An arginine midway along a helix, its positive charge facing the binder, marked this site on a SPOR domain-containing protein from an unclassified Symploca. The binder was a 125-residue nanobody, numbered sequentially along its chain and not by an antibody scheme. All structures and effects described here were predicted by computer, and binding was never measured.

Target: MNELERQVYLQRLCPWCLIKPLPNMQRTVVGRFRTQNDAEGHMRALHSLMPTNNYIVVFDPAPNQGETSL

Starting nanobody: QVQLVESGGGSVQAGGSLRLSCAASGKISSIRIIGWFRQAPGKEREGVAALLVRPDYPYYADSVKGRFTVSLDNAKNTVYLQMNSLKPEDTALYYCAAEKTYKEYGGGEKDYDYWGQGTQVTVSA

Modelled complex:
Amino acid sequence: MNELERQVYLQRLCPWCLIKPLPNMQRTVVGRFRTQNDAEGHMRALHSLMPTNNYIVVFDPAPNQGETSL
Amino acid sequence: QVQLVESGGGSVQAGGSLRLSCAASGKISSIRIIGWFRQAPGKEREGVAALLVRPDYPYYADSVKGRFTVSLDNAKNTVYLQMNSLKPEDTALYYCAAEKTYKEYGGGEKDYDYWGQGTQVTVSA
């Protein structure tokens, strides 16, 4: 297993991604989590501090969207 | 029922430090988030820090990031807010709050089910 395949495999273990919006339609990844419940807990904690920010949780099992080989 | 009691407030000069405590008692096993809020006179209450209890992970408001630290002592069921490099702008009544059940999406303080009575922090120039 090469390093790229290892990274894709590890991201599949933590496919739930918490995103912080930035100005100019940019965004940053705050964290990745194994379960939706964990990601949503982190999102709610952040939202309780900054209710005007739009933190979001997305399901992202692979950073580059596309068909996985077989 | 959950009871929250804050302590550790007081008066300090700018640049000083204080450690606030939030002791939780009652049926606390399902608490998901502990928040610290503060309110200066004539202003709206604002979030300072939030601690996701499981896993143990803190978040901070930008105005206190790098100066304040939240920690949890599971043995004592107590959350601490260590406040360093205090500024006069940090003067406020500080509250801890707990979110136990998922009831409402609104964000901010309305998500919290239980509140302490508050402890005063005064920072003089």

Edited residues always belong to the binder, and each variant was built on the running best and compared with it.

The first variant, p.Arg32Met, changed a CDR1 arginine that lay near the like charge of target Arg44. The predicted effect was negative, and the binder could not be placed with confidence. Removing an apparent repulsion evidently did not make up for whatever the arginine supplied.

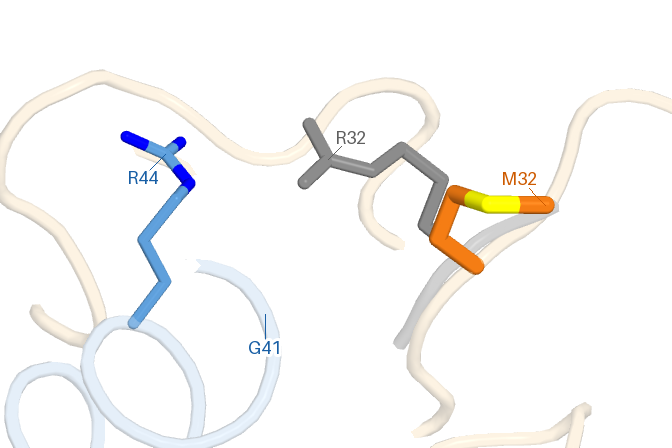
Close-up of p.Arg32Met near target Gly41 and Arg44, with the old side chain gray, the new one orange and target residues blue. Here and below, any dashes link polar atoms that lie close in one sampled model; the text counts only contacts that most of the models share.

With p.Arg32Leu, the same arginine beside target Arg44 became a branched hydrocarbon. This scored below the running best, again with an uncertain pose. The position may have been too exposed to suit a hydrophobic side chain.

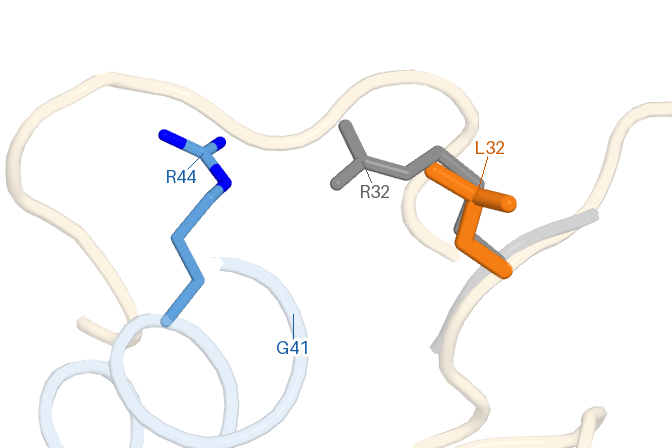
The p.Arg32Leu edit with target Gly41 and Arg44.

In p.Pro55Thr + p.Tyr105Ile + p.Tyr112Ser, the CDR2 proline had grazed target Asp38 and His42. In CDR3, Tyr105 had no stable partner, while Tyr112 lay against target Ser48 and hydrogen-bonded to it. A large predicted loss followed. No reliable pose emerged, and the cost could not be assigned to any one edit.

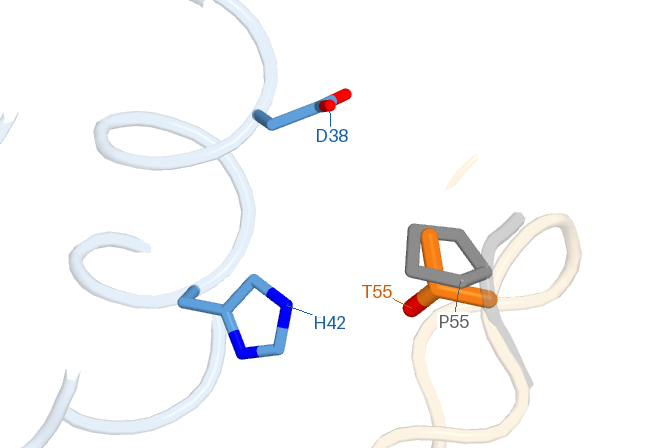
The p.Pro55Thr edit with target Asp38 and His42.

The variant p.Arg32Lys kept a positive charge at the position near target Arg44. It scored level with the running best and was not retained. The lysine made no lasting contact, so its advantage over methionine and leucine may have come simply from being charged and comfortable in water.

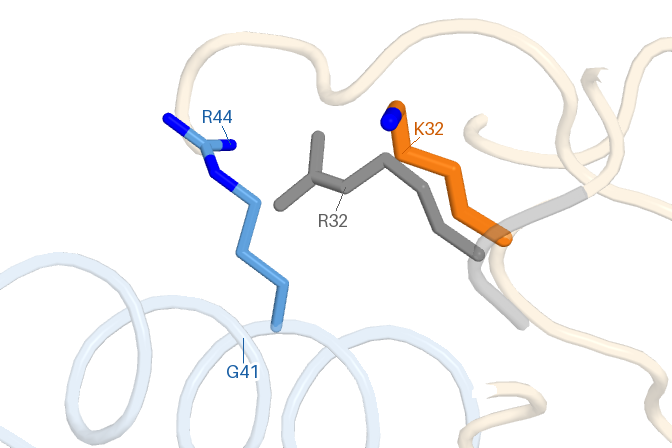
The p.Arg32Lys edit with target Gly41 and Arg44.

Next, p.Arg32Lys + p.Tyr105Glu paired that edit beside target Arg44 with an acid in place of the unengaged CDR3 tyrosine. The predicted effect was neutral. Neither new residue held on to the target, and the starting design remained the running best.

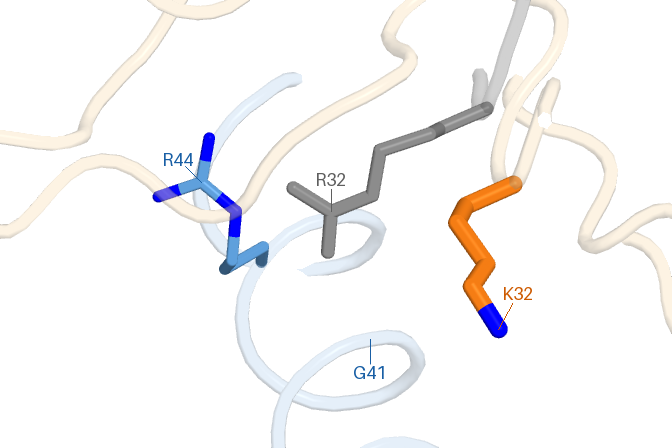
The p.Arg32Lys edit of this pair, with target Gly41 and Arg44.

The combination p.Pro55Gly + p.Gly108Asp + p.Tyr112Lys replaced the proline at the fringe of target Asp38 and His42, a CDR3 glycine with a backbone hydrogen bond to target His47, and the tyrosine on target Ser48. It scored far below the running best, with no dependable pose. A looser CDR2 or new charges near the end of the target helix could have been responsible.

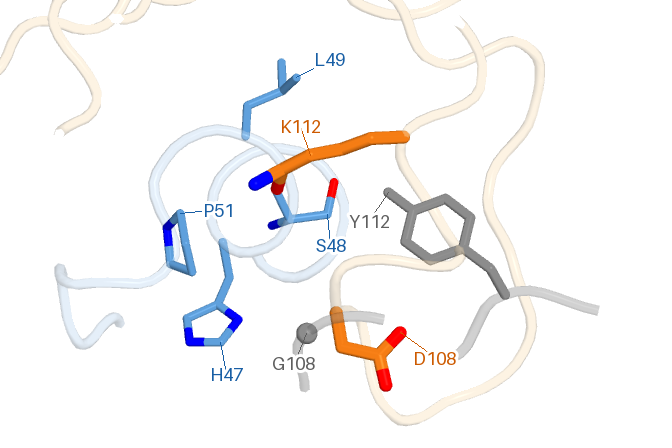
The p.Gly108Asp + p.Tyr112Lys edits with target His47, Ser48, Leu49 and Pro51.

None of the residues replaced in p.Asp56Arg + p.Pro58Ala + p.Glu104Ser, two in CDR2 and one in CDR3, had a persistent target contact. The result was a predicted gain, and this became the running best. Ser104 brushed target His47 and the backbone of binder Tyr102 gained a hydrogen bond to target Arg44, while Arg56 and Ala58 stayed unengaged. Removing acids may have suited a site bearing Asp38 and Glu40, or the loops may have settled differently.

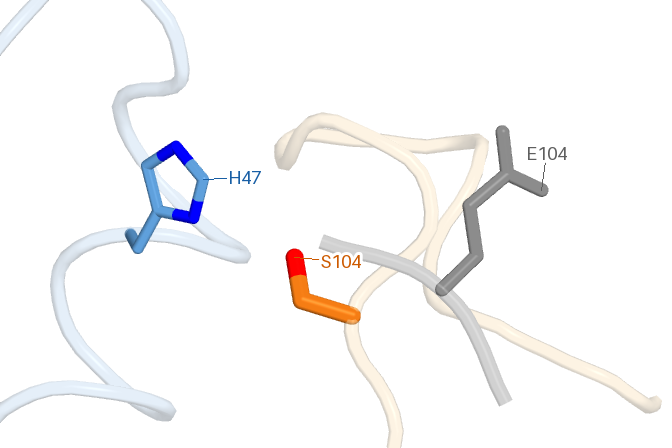
The p.Glu104Ser edit with target His47.

In p.Leu52Ile + p.Gly108Leu + p.Tyr112Ala, the CDR2 leucine had rested on target Gly41 and His42, the glycine had bonded to the backbone of target His47 and Ser48, and the tyrosine had covered Ser48. The prediction was essentially unchanged, so the edits were dropped. Ile52 met target His42 and Ala45, Leu108 kept a backbone bond to Ser48, and Ala112 only skimmed Arg44. Binder Tyr102 traded its bond to Arg44 for packing against target Asn37 and Gly41, and binder Lys103 leaned on Arg44. The new packing may have offset the lost tyrosine.

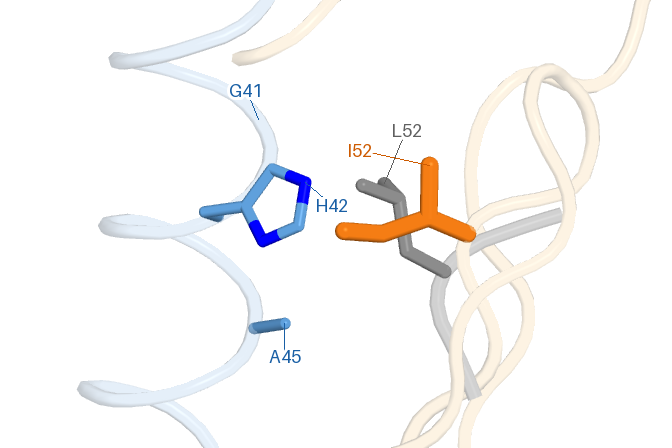
The p.Leu52Ile edit with target Gly41, His42 and Ala45.

The pair p.Val53Thr + p.Lys100Thr altered a CDR2 and a CDR3 residue, neither in regular contact with the target. It scored above the running best and was carried forward. The threonines stayed off the target too, but binder Ala50, Leu52 and Tyr102 gained packing against target Leu49, Ala45 and Asn37, respectively. Backbone bonds from Tyr102 to target Arg44 and from Gly108 to target His47 disappeared. Any benefit was probably indirect, through how the loops sat.

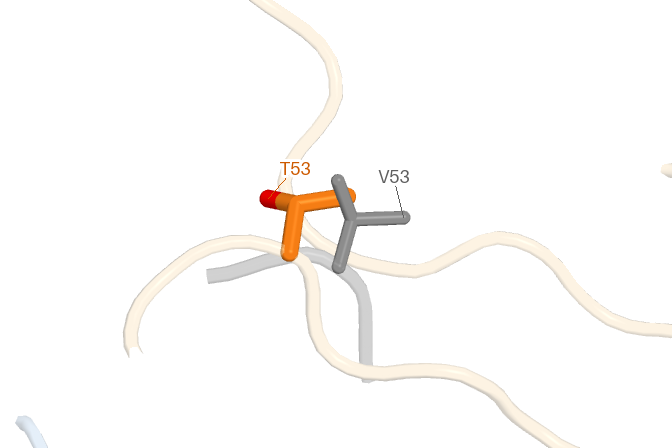
The p.Val53Thr edit, with no target residue near enough to draw.

Both tyrosines in p.Tyr57Phe + p.Tyr59Val had pressed against target His42 from CDR2, and Tyr59 also hydrogen-bonded to it and covered target Ala45 and Leu46. The predicted effect was strongly negative, and the pose became uncertain. Valine could supply neither the reach nor the hydroxyl of Tyr59, although the edit at 57 may have contributed.

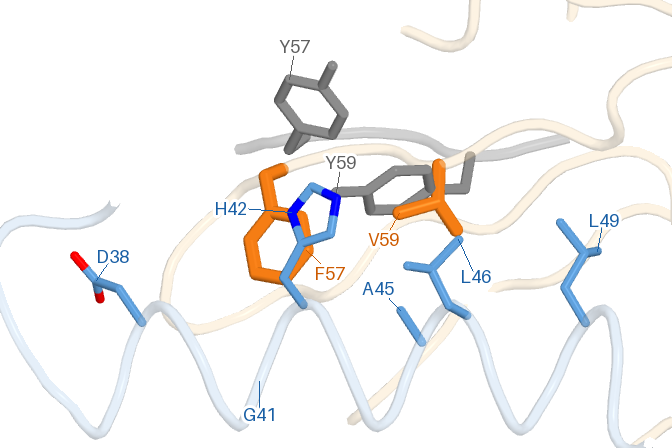
The p.Tyr57Phe + p.Tyr59Val edits with target residues including His42, Ala45 and Leu46.

With p.Glu99Pro + p.Lys103Asn, CDR3 gave up a glutamate that formed a salt bridge with target Arg44 and a lysine that lay along it. This brought a large predicted loss and no trustworthy placement. The missing charge pair was a likely cause, though proline could also have distorted the loop.

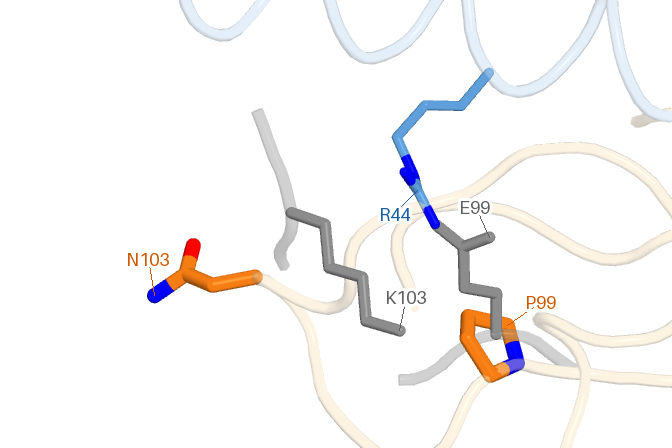
The p.Glu99Pro + p.Lys103Asn edits with target Arg44.

The single edit p.Tyr59Leu replaced the ring that bonded to target His42 and spanned Ala45 and Leu46. It scored far below the running best, without a settled pose. As with valine, hydrophobic character alone seemed insufficient: the patch apparently called for a flat ring, a hydroxyl or both.

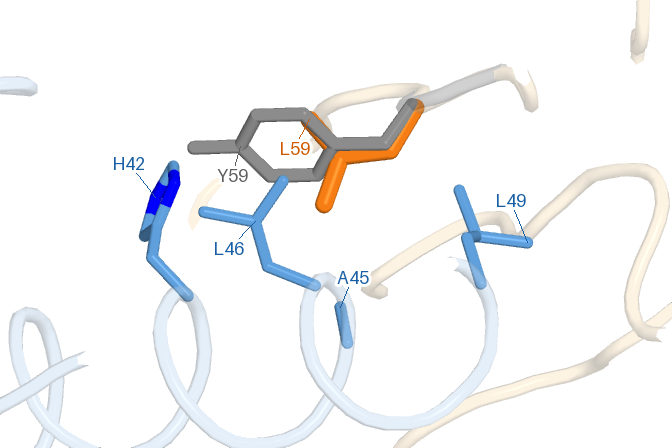
The p.Tyr59Leu edit with target His42, Ala45, Leu46 and Leu49.

Then p.Ser104Tyr enlarged a CDR3 serine that by now lightly touched target Glu40 and Met43. A predicted loss resulted. The tyrosine found no stable partner, and binder Tyr102 left target Asn37. Target Arg44 also lost the backbone bond from binder Tyr105 and the salt bridge from binder Asp111 that the running best had acquired. The extra bulk probably displaced the loop.

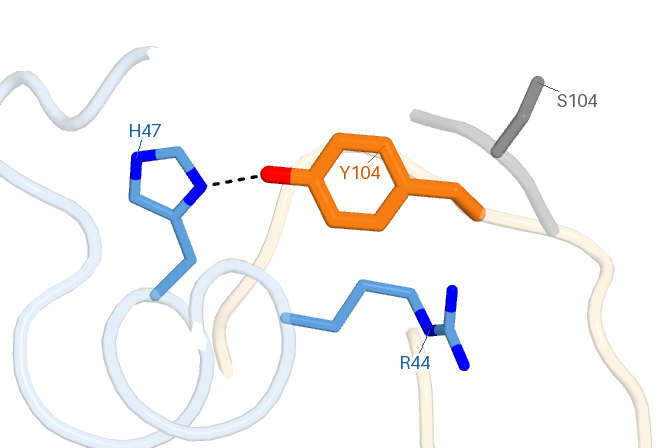
The p.Ser104Tyr edit with target Arg44 and His47.

In p.Tyr102Trp, the old CDR3 ring had sat against target Asn37 and hydrogen-bonded to Asn37 and Glu40. The predicted effect was positive, making this the running best. Tryptophan gave up those bonds but spread across target Asn37, Glu40, Gly41 and Arg44. Binder Ser104 gained a backbone bond to Arg44, and binder Tyr105 reached target Met43 and the backbone of target Val57, while binder Ile33 slipped off target Ala45. Having no side chain, Gly41 likely left room for the broad indole to lie against the helix.

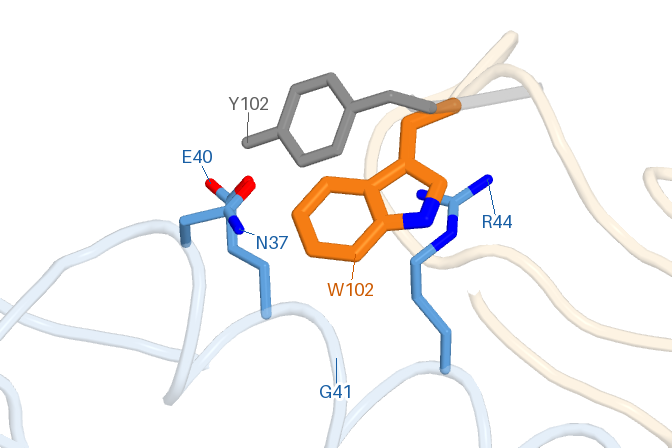
The p.Tyr102Trp edit with target Asn37, Glu40, Gly41 and Arg44.

The edit p.Tyr57Asn put a small amide in place of a CDR2 ring resting on target His42. This variant scored below the running best. Asparagine hardly reached the histidine, and new packing between binder Pro55 and target Asp38 apparently did not repay the lost aromatic surface.

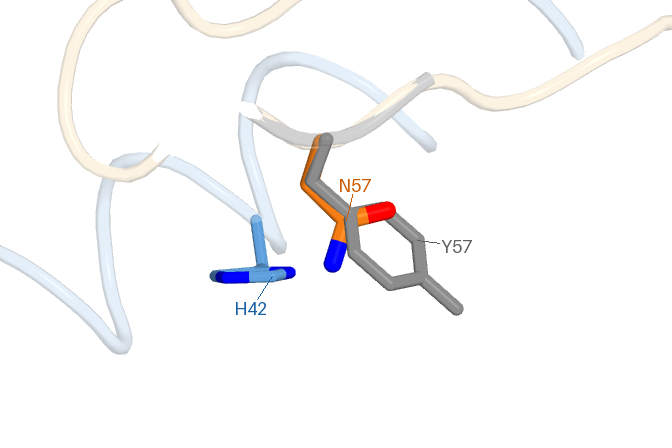
The p.Tyr57Asn edit with target His42.

With p.Glu99Val, the glutamate paired with target Arg44 was changed on its own. The predicted loss was large. Valine made no lasting contact and the binder shifted: its Arg32 swapped a hydrogen bond with target Asn37 for a salt bridge with Asp38, and its Ile33 moved from target Arg44 to His42. Binder Ala50 left target Ala45, and framework Phe37 met target Leu49. The original salt bridge appeared to hold the binder in register along the helix.

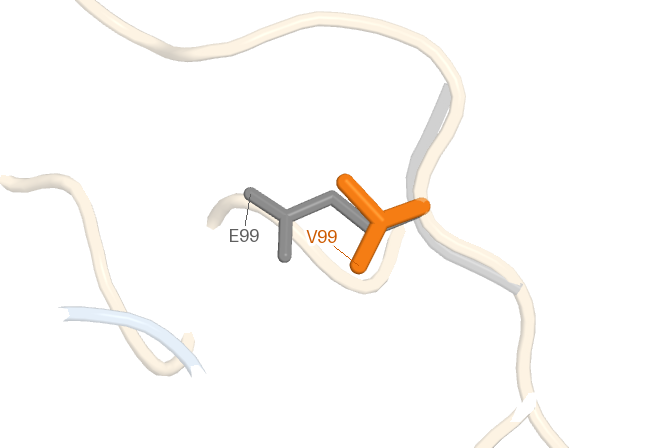
The p.Glu99Val edit, shown without target residues because none lay close enough.

In p.Tyr112His, a smaller ring replaced the tyrosine that covered and hydrogen-bonded to target Ser48. The predicted effect was negative. Histidine kept the packing but not the bond. Binder Ala50, Leu52 and Trp102 lost contact with target Leu49, Ala45 and Asn37, respectively, while binder Ile33, Phe37 and Pro55 gained contacts. This reshuffling may have mattered more than the bond, since alanine had been tolerated here alongside other edits.

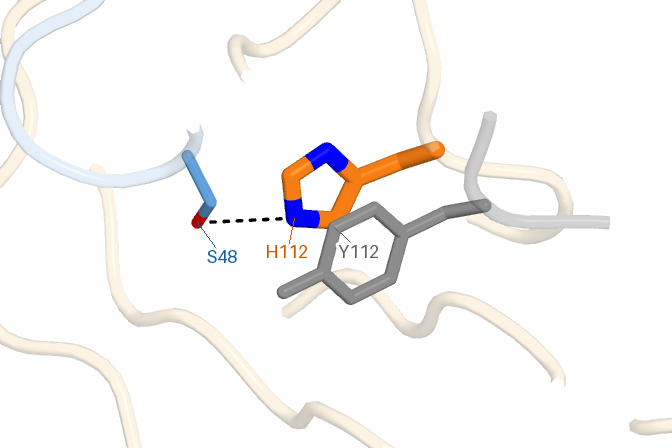
The p.Tyr112His edit with target Ser48.

The variant p.Leu52Gln + p.Trp102Ser + p.Tyr105Leu changed the leucine over target Gly41, His42 and Ala45, the tryptophan spanning target Asn37 to Arg44, and the tyrosine engaging target Met43, Arg44 and Val57. It fell far below the running best and could not be positioned reliably. Losing so much nonpolar surface was a plausible cause, but the edits were not separated.

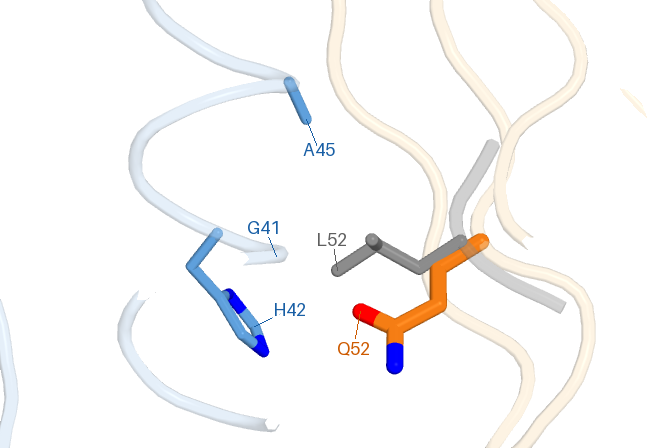
The p.Leu52Gln edit with target Gly41, His42 and Ala45.

In p.Glu99Asp + p.Tyr105Glu + p.Asp111Ser, both original acids had formed salt bridges with target Arg44, and the tyrosine had engaged target Met43, Arg44 and Val57. The outcome was a predicted loss. The shorter Asp99 scarcely reached Arg44, Glu105 was unengaged, and Ser111 lay against target Ser48. Among smaller shifts, binder Ile33 replaced Leu52 on target Ala45. The broken salt bridges probably mattered, as might the loss of Tyr105, dispensable earlier but now part of the interface.

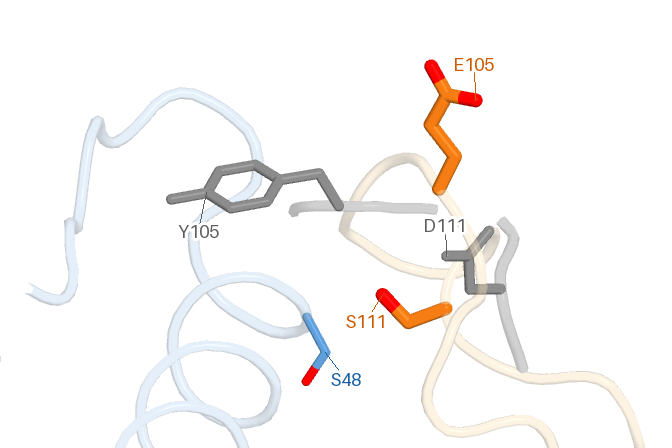
The p.Tyr105Glu + p.Asp111Ser edits with target Ser48.

The overall best design carried p.Val53Thr + p.Asp56Arg + p.Pro58Ala + p.Lys100Thr + p.Tyr102Trp + p.Glu104Ser. It scored far above the start, with moderate confidence in its predicted interface.

Final nanobody: QVQLVESGGGSVQAGGSLRLSCAASGKISSIRIIGWFRQAPGKEREGVAALLTRPRYAYYADSVKGRFTVSLDNAKNTVYLQMNSLKPEDTALYYCAAETTWKSYGGGEKDYDYWGQGTQVTVSA

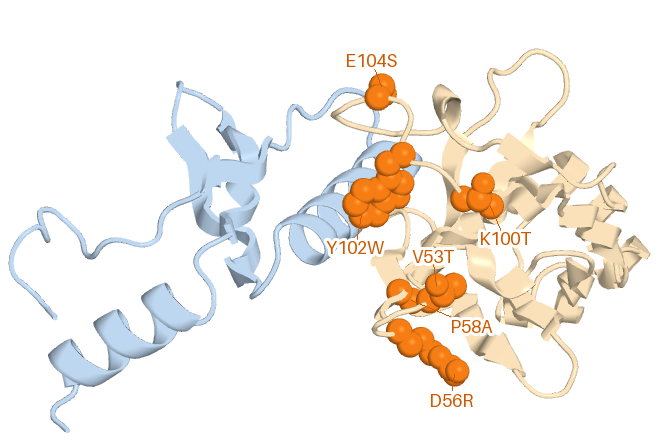
The whole final complex, with the target pale blue, the binder pale orange and side chains that differ from the start as orange spheres.

The predictions favored a binder that surrounded target Arg44 with acids and backbone hydrogen bonds: a full-length glutamate at 99, supported by Asp111 and the backbone of Ser104 and Tyr105. They also favored broad cover of the helix, with tryptophan at 102 over target Gly41, tyrosines at 57 and 59 around target His42, and aliphatic residues at 50 and 52 against target Ala45. Tyrosine at 112 suited target Ser48 better than histidine, and Tyr105 extended the interface to target Met43 and Val57. The choices to avoid, on these predictions, were a hydrophobic residue in place of the charge at 32, a bulky ring at 104, smaller side chains at 57 or 59, and above all the loss of either Tyr59 or the acid at 99.